# Varying a minibinder against a GmrSD domain protein

The target was the GmrSD restriction endonucleases N-terminal domain-containing protein from Gammaproteobacteria.

Target sequence: MMEQKTTVKHKPNDSILALNTPKKPLKLETTSYDYTVDGVINLIEEGQIDLEILPTQVLWNVEKASVLIESFLMNFPIPPLYCSENEQGKWSIIDGIQRLSALFNFYRNTHPLKGLTILSEFENKKFNELPPQAKRLIHYSIIRIILIKNNHPDILHNVMMRLKSQK

Starting binder sequence: HLTLDERVTAAFRAYLRVYKQKNPGASEDERSKWYIKRFDVVMAIAANYDVDDLSDDEIWALLEKQ

Predicted structure:
Amino acid sequence: MMEQKTTVKHKPNDSILALNTPKKPLKLETTSYDYTVDGVINLIEEGQIDLEILPTQVLWNVEKASVLIESFLMNFPIPPLYCSENEQGKWSIIDGIQRLSALFNFYRNTHPLKGLTILSEFENKKFNELPPQAKRLIHYSIIRIILIKNNHPDILHNVMMRLKSQK
Amino acid sequence: HLTLDERVTAAFRAYLRVYKQKNPGASEDERSKWYIKRFDVVMAIAANYDVDDLSDDEIWALLEKQ
């Protein structure tokens, strides 16, 4: 049986009743992607990932950013990035913006490595000054992106709270 | 006297109210994108203030600084 109905601008389920209605999702919908560093850089440059440029006073200092780059060179585990997807299919970073900013800034050759504790041979080198083998290790490193397919502020708040409490 | 979790919830609810007042035509995507960039401010408000002691304009001023 087909029901024909003229579309009307109506919101039958208000936000005040959202916790008690079956229309809200009961569990979060996510998708995981494994990208190379090259792949993530391309997503940023194409505007797929909205990487907000953070003020200098908020960014990790060069020494902390350099420890992250050292982790890539040593193939240490890197936590996944968490992103949300909006209605137009663009991604915002909800966790991992400092890590991604550190990676992107170093990739753009903006600063040398400082304060390395293990790979001291790379001290004071910018990205373009690294040996080709080291550049390849960074380029082909894997970053997992966990995409949250829900953009409701209540859902995002709860996800961000849980991610922050686990660090 | 409120726990930290209760203060966080109150600060988050105050954010939602004040943002809607200042931006009544904003889509849910716009609200969420703006909130993502202000999450740390909301947490700082919860940590440093009793939100009931702040006016809506004071809350907005803190949020807008970022």

However plausible they seem, all structures and binding effects described here were computed, not measured.

## Step 1: E28Q

The predicted grip of the E28Q variant on the target tightened. In the binder's second helix, E28 had rested against target H152 and hydrogen-bonded to it. Glutamine bonded to target N151 instead and touched E87, N151 and H152. A neutral amide, able to donate a hydrogen bond, probably suited this spot beside an acidic residue. The variant became the template, the design on which further edits were made.

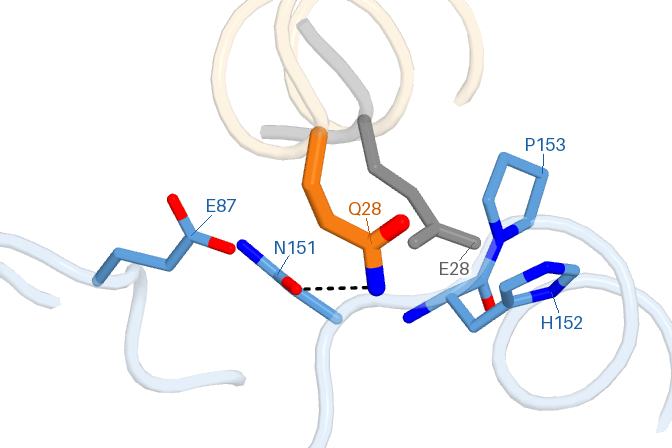
E28Q, with the old side chain in gray, the new one in orange, and target E87, N151, H152 and P153 in blue. The close-ups each come from a single predicted structure, whose polar contacts are dashed; only those that persist from model to model count as bonds in the text.

## Step 2: F12Q

According to the prediction, the F12Q variant bound far worse than the template. F12, in the binder's first helix, had lain against target D154 and H157. The variant could not be placed reliably on the target, so its contacts were unknown, but a flexible amide was presumably a poor substitute for a broad nonpolar ring. F12 stayed.

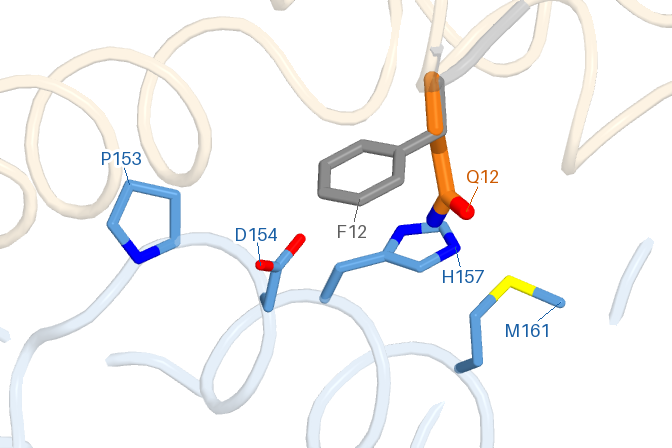
F12Q laid onto the template's pose, with target P153, D154, H157 and M161.

## Step 3: R31I

For the R31I variant, the computed affinity improved. Arginine in the second helix had only grazed target P153, whereas isoleucine settled against it. The binder shifted, bringing its F12 onto P153 too and its T9 into a hydrogen bond with target H157. A compact hydrophobic side chain seemed to match the proline ring better than a long charged one. R31I joined the template.

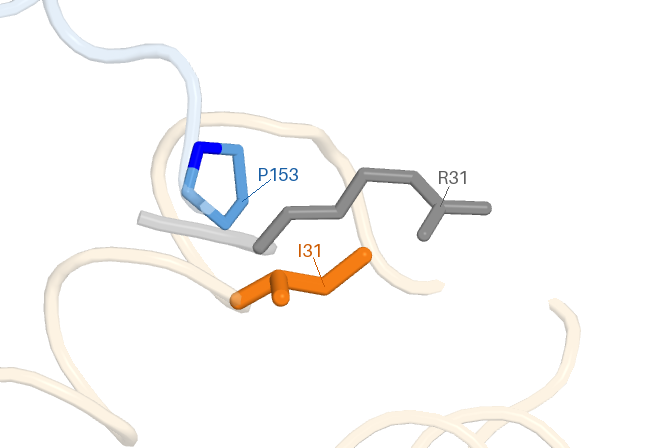
R31I beside target P153.

## Step 4: V41I

The modelled grip of the V41I variant neither tightened nor loosened appreciably. Valine, in the second helix, had made no lasting contact, and the longer isoleucine merely brushed target T56, apparently too lightly to matter. The template kept V41.

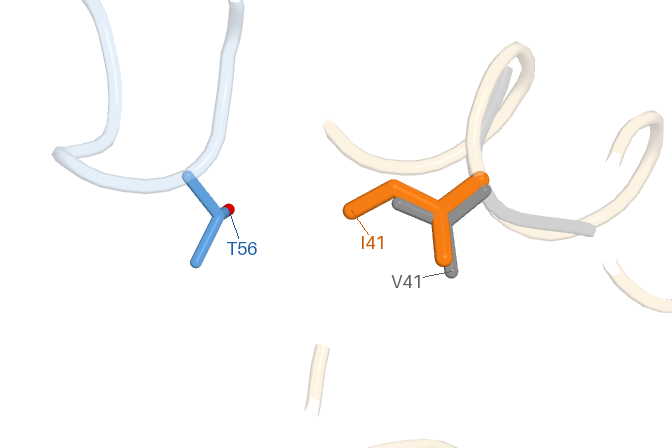
V41I near target T56, with the old binder laid onto the new pose.

## Step 5: Q66Y

The Q66Y variant was predicted to bind much more weakly than the template. The backbone of Q66, the binder's terminal residue, had hydrogen-bonded to target T56. Tyrosine instead leaned on target P55 and bonded to Q57. The binder moved, gaining contacts with target V58 and I97 while its V8 left M161 and its F12 left P153 and D154. Those first-helix losses probably outweighed the gains, and the edit was dropped.

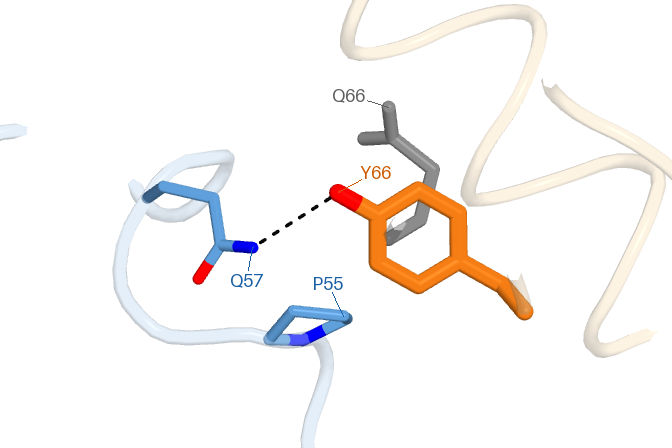
Q66Y with target P55 and Q57, the old binder laid onto the new pose.

## Step 6: D29Y

For the D29Y variant, the expected affinity declined steeply. D29, in the second helix, had touched target N86 and E87 and hydrogen-bonded to N151 and the E87 backbone. Tyrosine kept only the N86 contact, suggesting that a bulky ring could not reproduce the short aspartate's bonding geometry. D29 was retained.

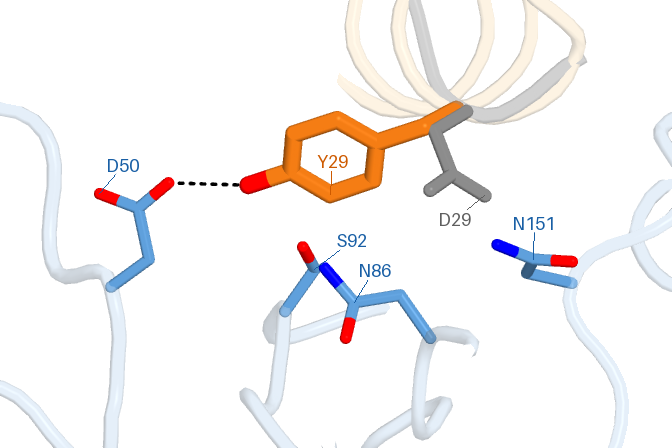
D29Y with target D50, N86, S92 and N151, the old binder laid onto the new pose.

## Step 7: Y15S

The predicted grip of the Y15S variant tightened greatly. Neither residue at this first-helix position touched the target consistently. Elsewhere, binder M43 and Q66 came to rest on target M161 and T56, respectively, while other contacts vanished, including the bond from binder T9 to target H157. These exchanges did not explain so large a gain. Y15S was carried forward alongside E28Q and R31I.

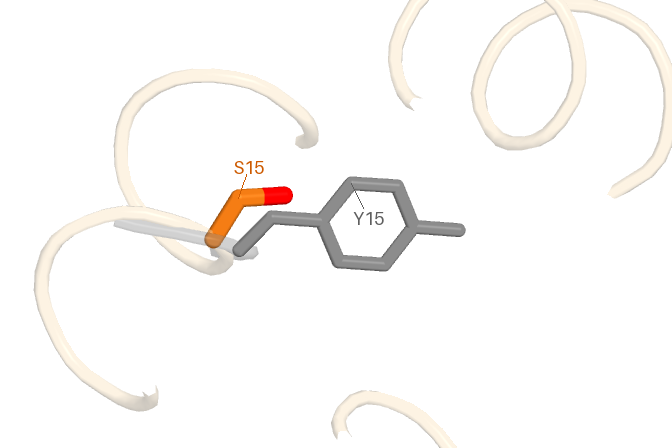
Y15S, with no target residue near enough to be drawn.

## Step 8: I31F

According to the prediction, the I31F variant bound far worse than the template. Phenylalanine preserved the contact with target P153 and also reached I16, but the pose changed. Binder Q28 and S32 no longer fitted snugly against target N151, nor binder D29 against target E87. The ring may have been too large to fit without displacing its neighbors. I31 remained.

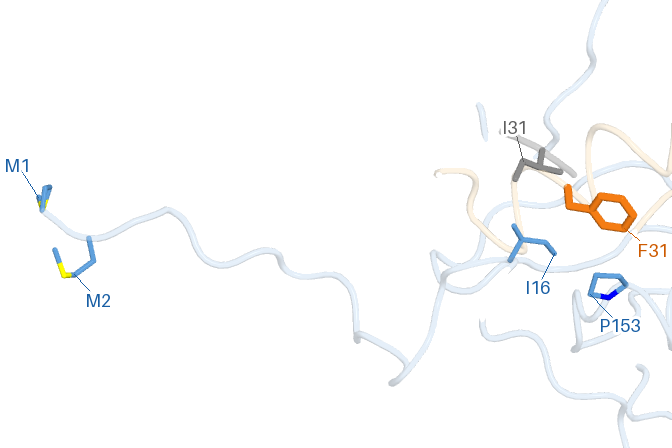
I31F with target M1, M2, I16 and P153.

## Step 9: S27G

For the S27G variant, the computed affinity held steady. In the loop between the binder's first two helices, neither serine nor glycine engaged the target persistently, so the hydroxyl appeared dispensable. The template was left unchanged.

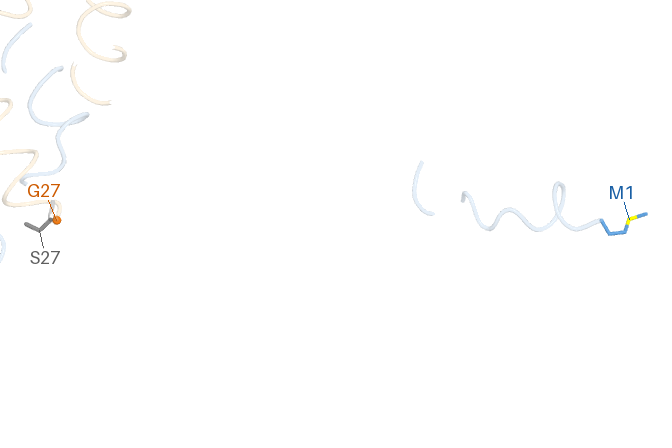
S27G with target M1.

## Step 10: A26F

The modelled grip of the A26F variant loosened. Like alanine, phenylalanine found no stable partner from this loop position. Binder I31 lost its hold on target P153, and binder K37 and Q66 slipped off target L54 and T56, so the added bulk may have disturbed the interface indirectly. The edit was set aside.

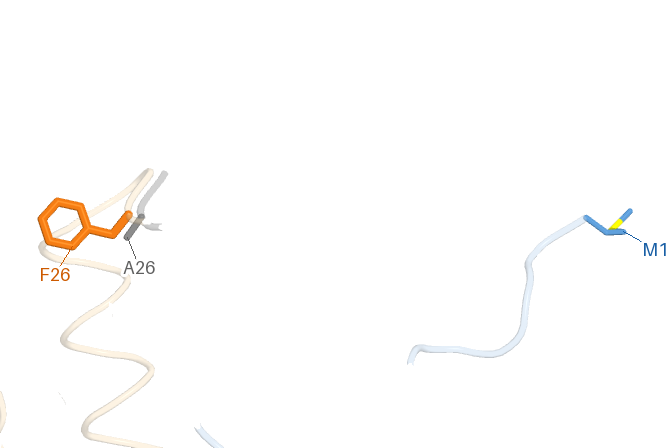
A26F with target M1.

## Step 11: Y35S

The Y35S variant was predicted to bind far less well than the template. From the second helix, Y35 had both pressed against target H157 and hydrogen-bonded to it. Serine did neither and only skimmed target P153, probably being too small to fill the space that tyrosine occupied. Y35 stayed.

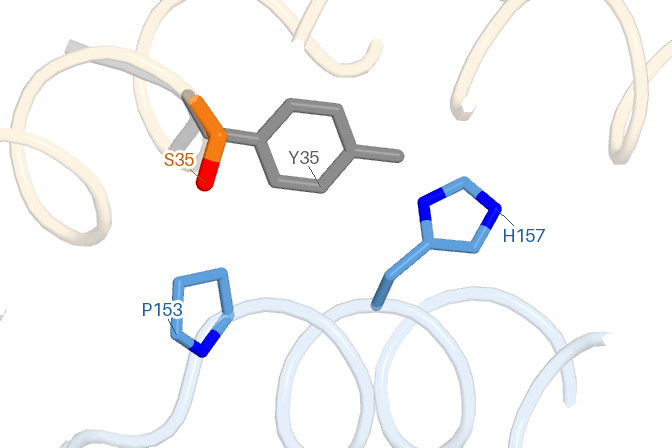
Y35S with target P153 and H157.

## Step 12: D29K

For the D29K variant, the expected affinity fell sharply. Aspartate had sat close to the likewise negative target E87, so a positive charge might have seemed attractive. Lysine touched target E87 and N151 but formed neither of aspartate's hydrogen bonds, and binder K33 lost its salt bridge to target D50. Those bonds apparently mattered more than relieving repulsion, and D29 was kept.

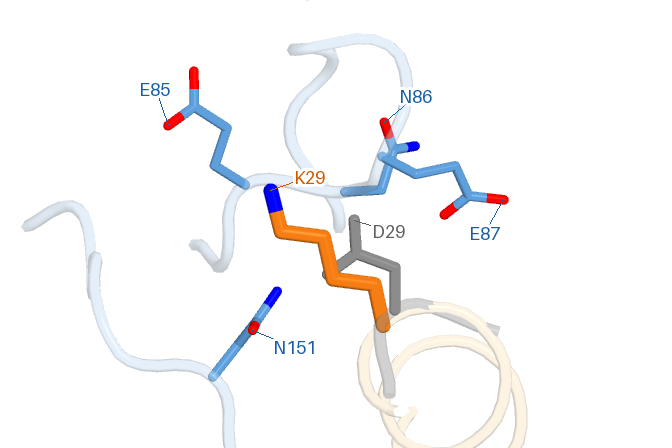
D29K with target E85, N86, E87 and N151, the old binder laid onto the new pose.

## Step 13: I31V

The predicted grip of the I31V variant stayed about the same. Valine sat against target P153 as isoleucine had, suggesting that either compact, branched side chain offered enough nonpolar surface. The template retained I31.

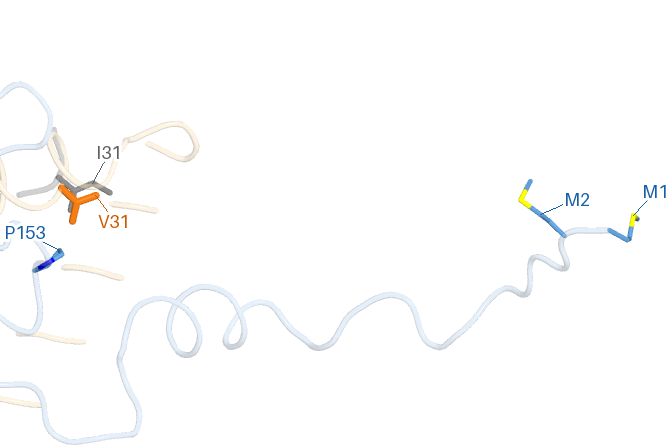
I31V with target M1, M2 and P153.

## Step 14: Y35H

According to the prediction, the Y35H variant bound much worse than the template. Histidine still touched target H157 and hydrogen-bonded to it, but the binder shifted. Its I36 left target L156, and its K37 lost salt bridges to target D50 and E52. Perhaps the shorter ring could reach H157 only at the expense of the surrounding fit. The edit was not kept.

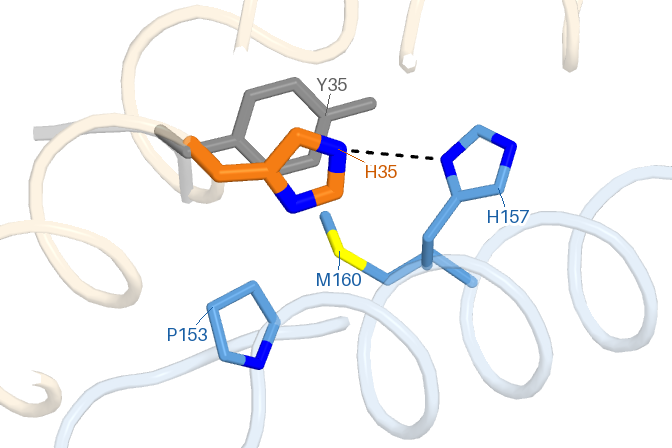
Y35H with target P153, H157 and M160.

## Step 15: F39L

For the F39L variant, the computed affinity declined greatly. F39, in the second helix, had spanned M160, M161 and K164 on a target helix, while leucine reached only M160. Hydrophobicity alone seemed insufficient without the breadth of the aromatic ring. F39 remained.

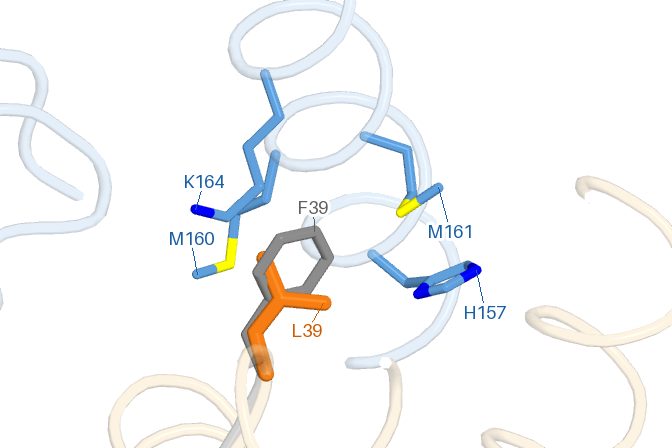
F39L with target H157, M160, M161 and K164.

## Step 16: Q28L

The modelled grip of the Q28L variant slackened. Leucine lay against the same target residues as glutamine, N151, H152 and P153, but could not hydrogen-bond to N151. This supported the inference that the bond underlay glutamine's advantage. Q28 stayed.

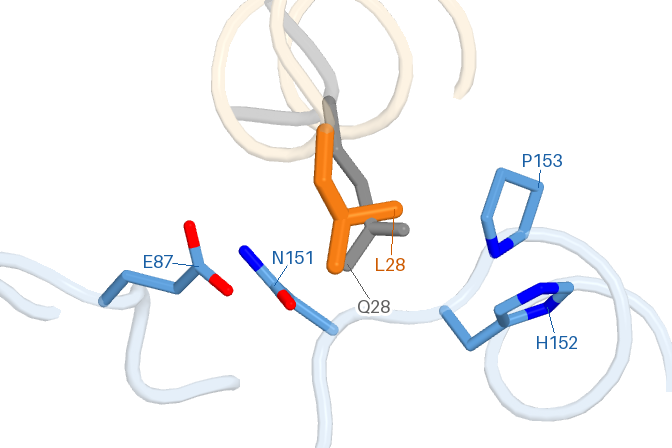
Q28L with target E87, N151, H152 and P153.

## Step 17: D29L

The D29L variant was predicted to bind worse than the template. Leucine branches like aspartate, yet it touched only target N86. As with tyrosine and lysine, the missing hydrogen bonds to target N151 and the E87 backbone were the likely cause. The edit was dropped.

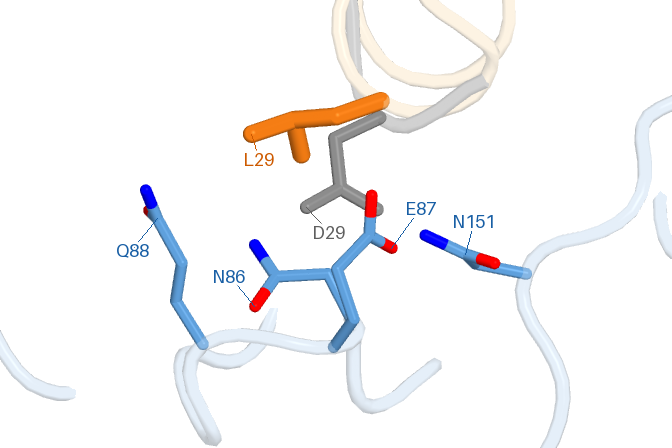
D29L with target N86, E87, Q88 and N151.

## The final design and what the target wants

The best design overall was Y15S/E28Q/R31I, predicted to bind far better than the start, with a confidently modelled interface.

Final binder sequence: HLTLDERVTAAFRASLRVYKQKNPGASQDEISKWYIKRFDVVMAIAANYDVDDLSDDEIWALLEKQ

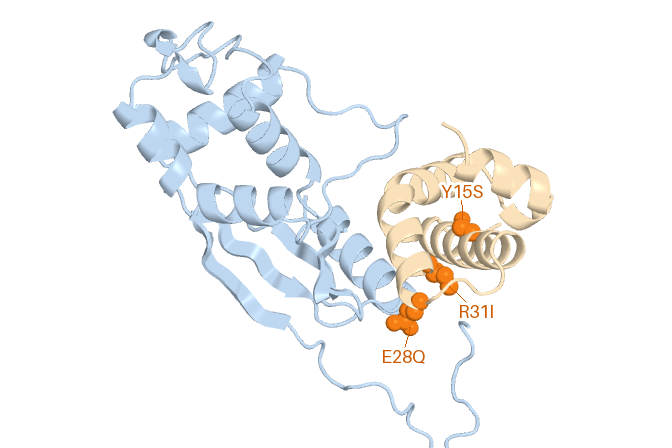
The final complex, with the target in pale blue, the binder in pale orange and the Y15S/E28Q/R31I side chains as orange spheres.

The predictions favored aromatic side chains along the target helix running from P153 to K164: binder F12, Y35 and F39. They also favored a compact hydrophobic residue, isoleucine or valine, at binder position 31 against target P153. Facing the target loops around E87 and N151, they preferred the hydrogen bonding of binder Q28 and D29. Serine was strongly preferred to tyrosine at binder position 15, for reasons the contacts left unclear.

Other parts of the modelled interface were never varied. Binder I36 nestled among target I94, L156 and M160, binder K33 and K37 formed salt bridges to the target's acidic D50 and E52 patch, and binder D40 paired with target K164.

The predictions argued against shrinking the interface aromatics, giving up the hydrogen bonds at binder positions 28 and 29 for nonpolar surface or a reversed charge at 29, and adding bulky rings at 26, 31 or 66.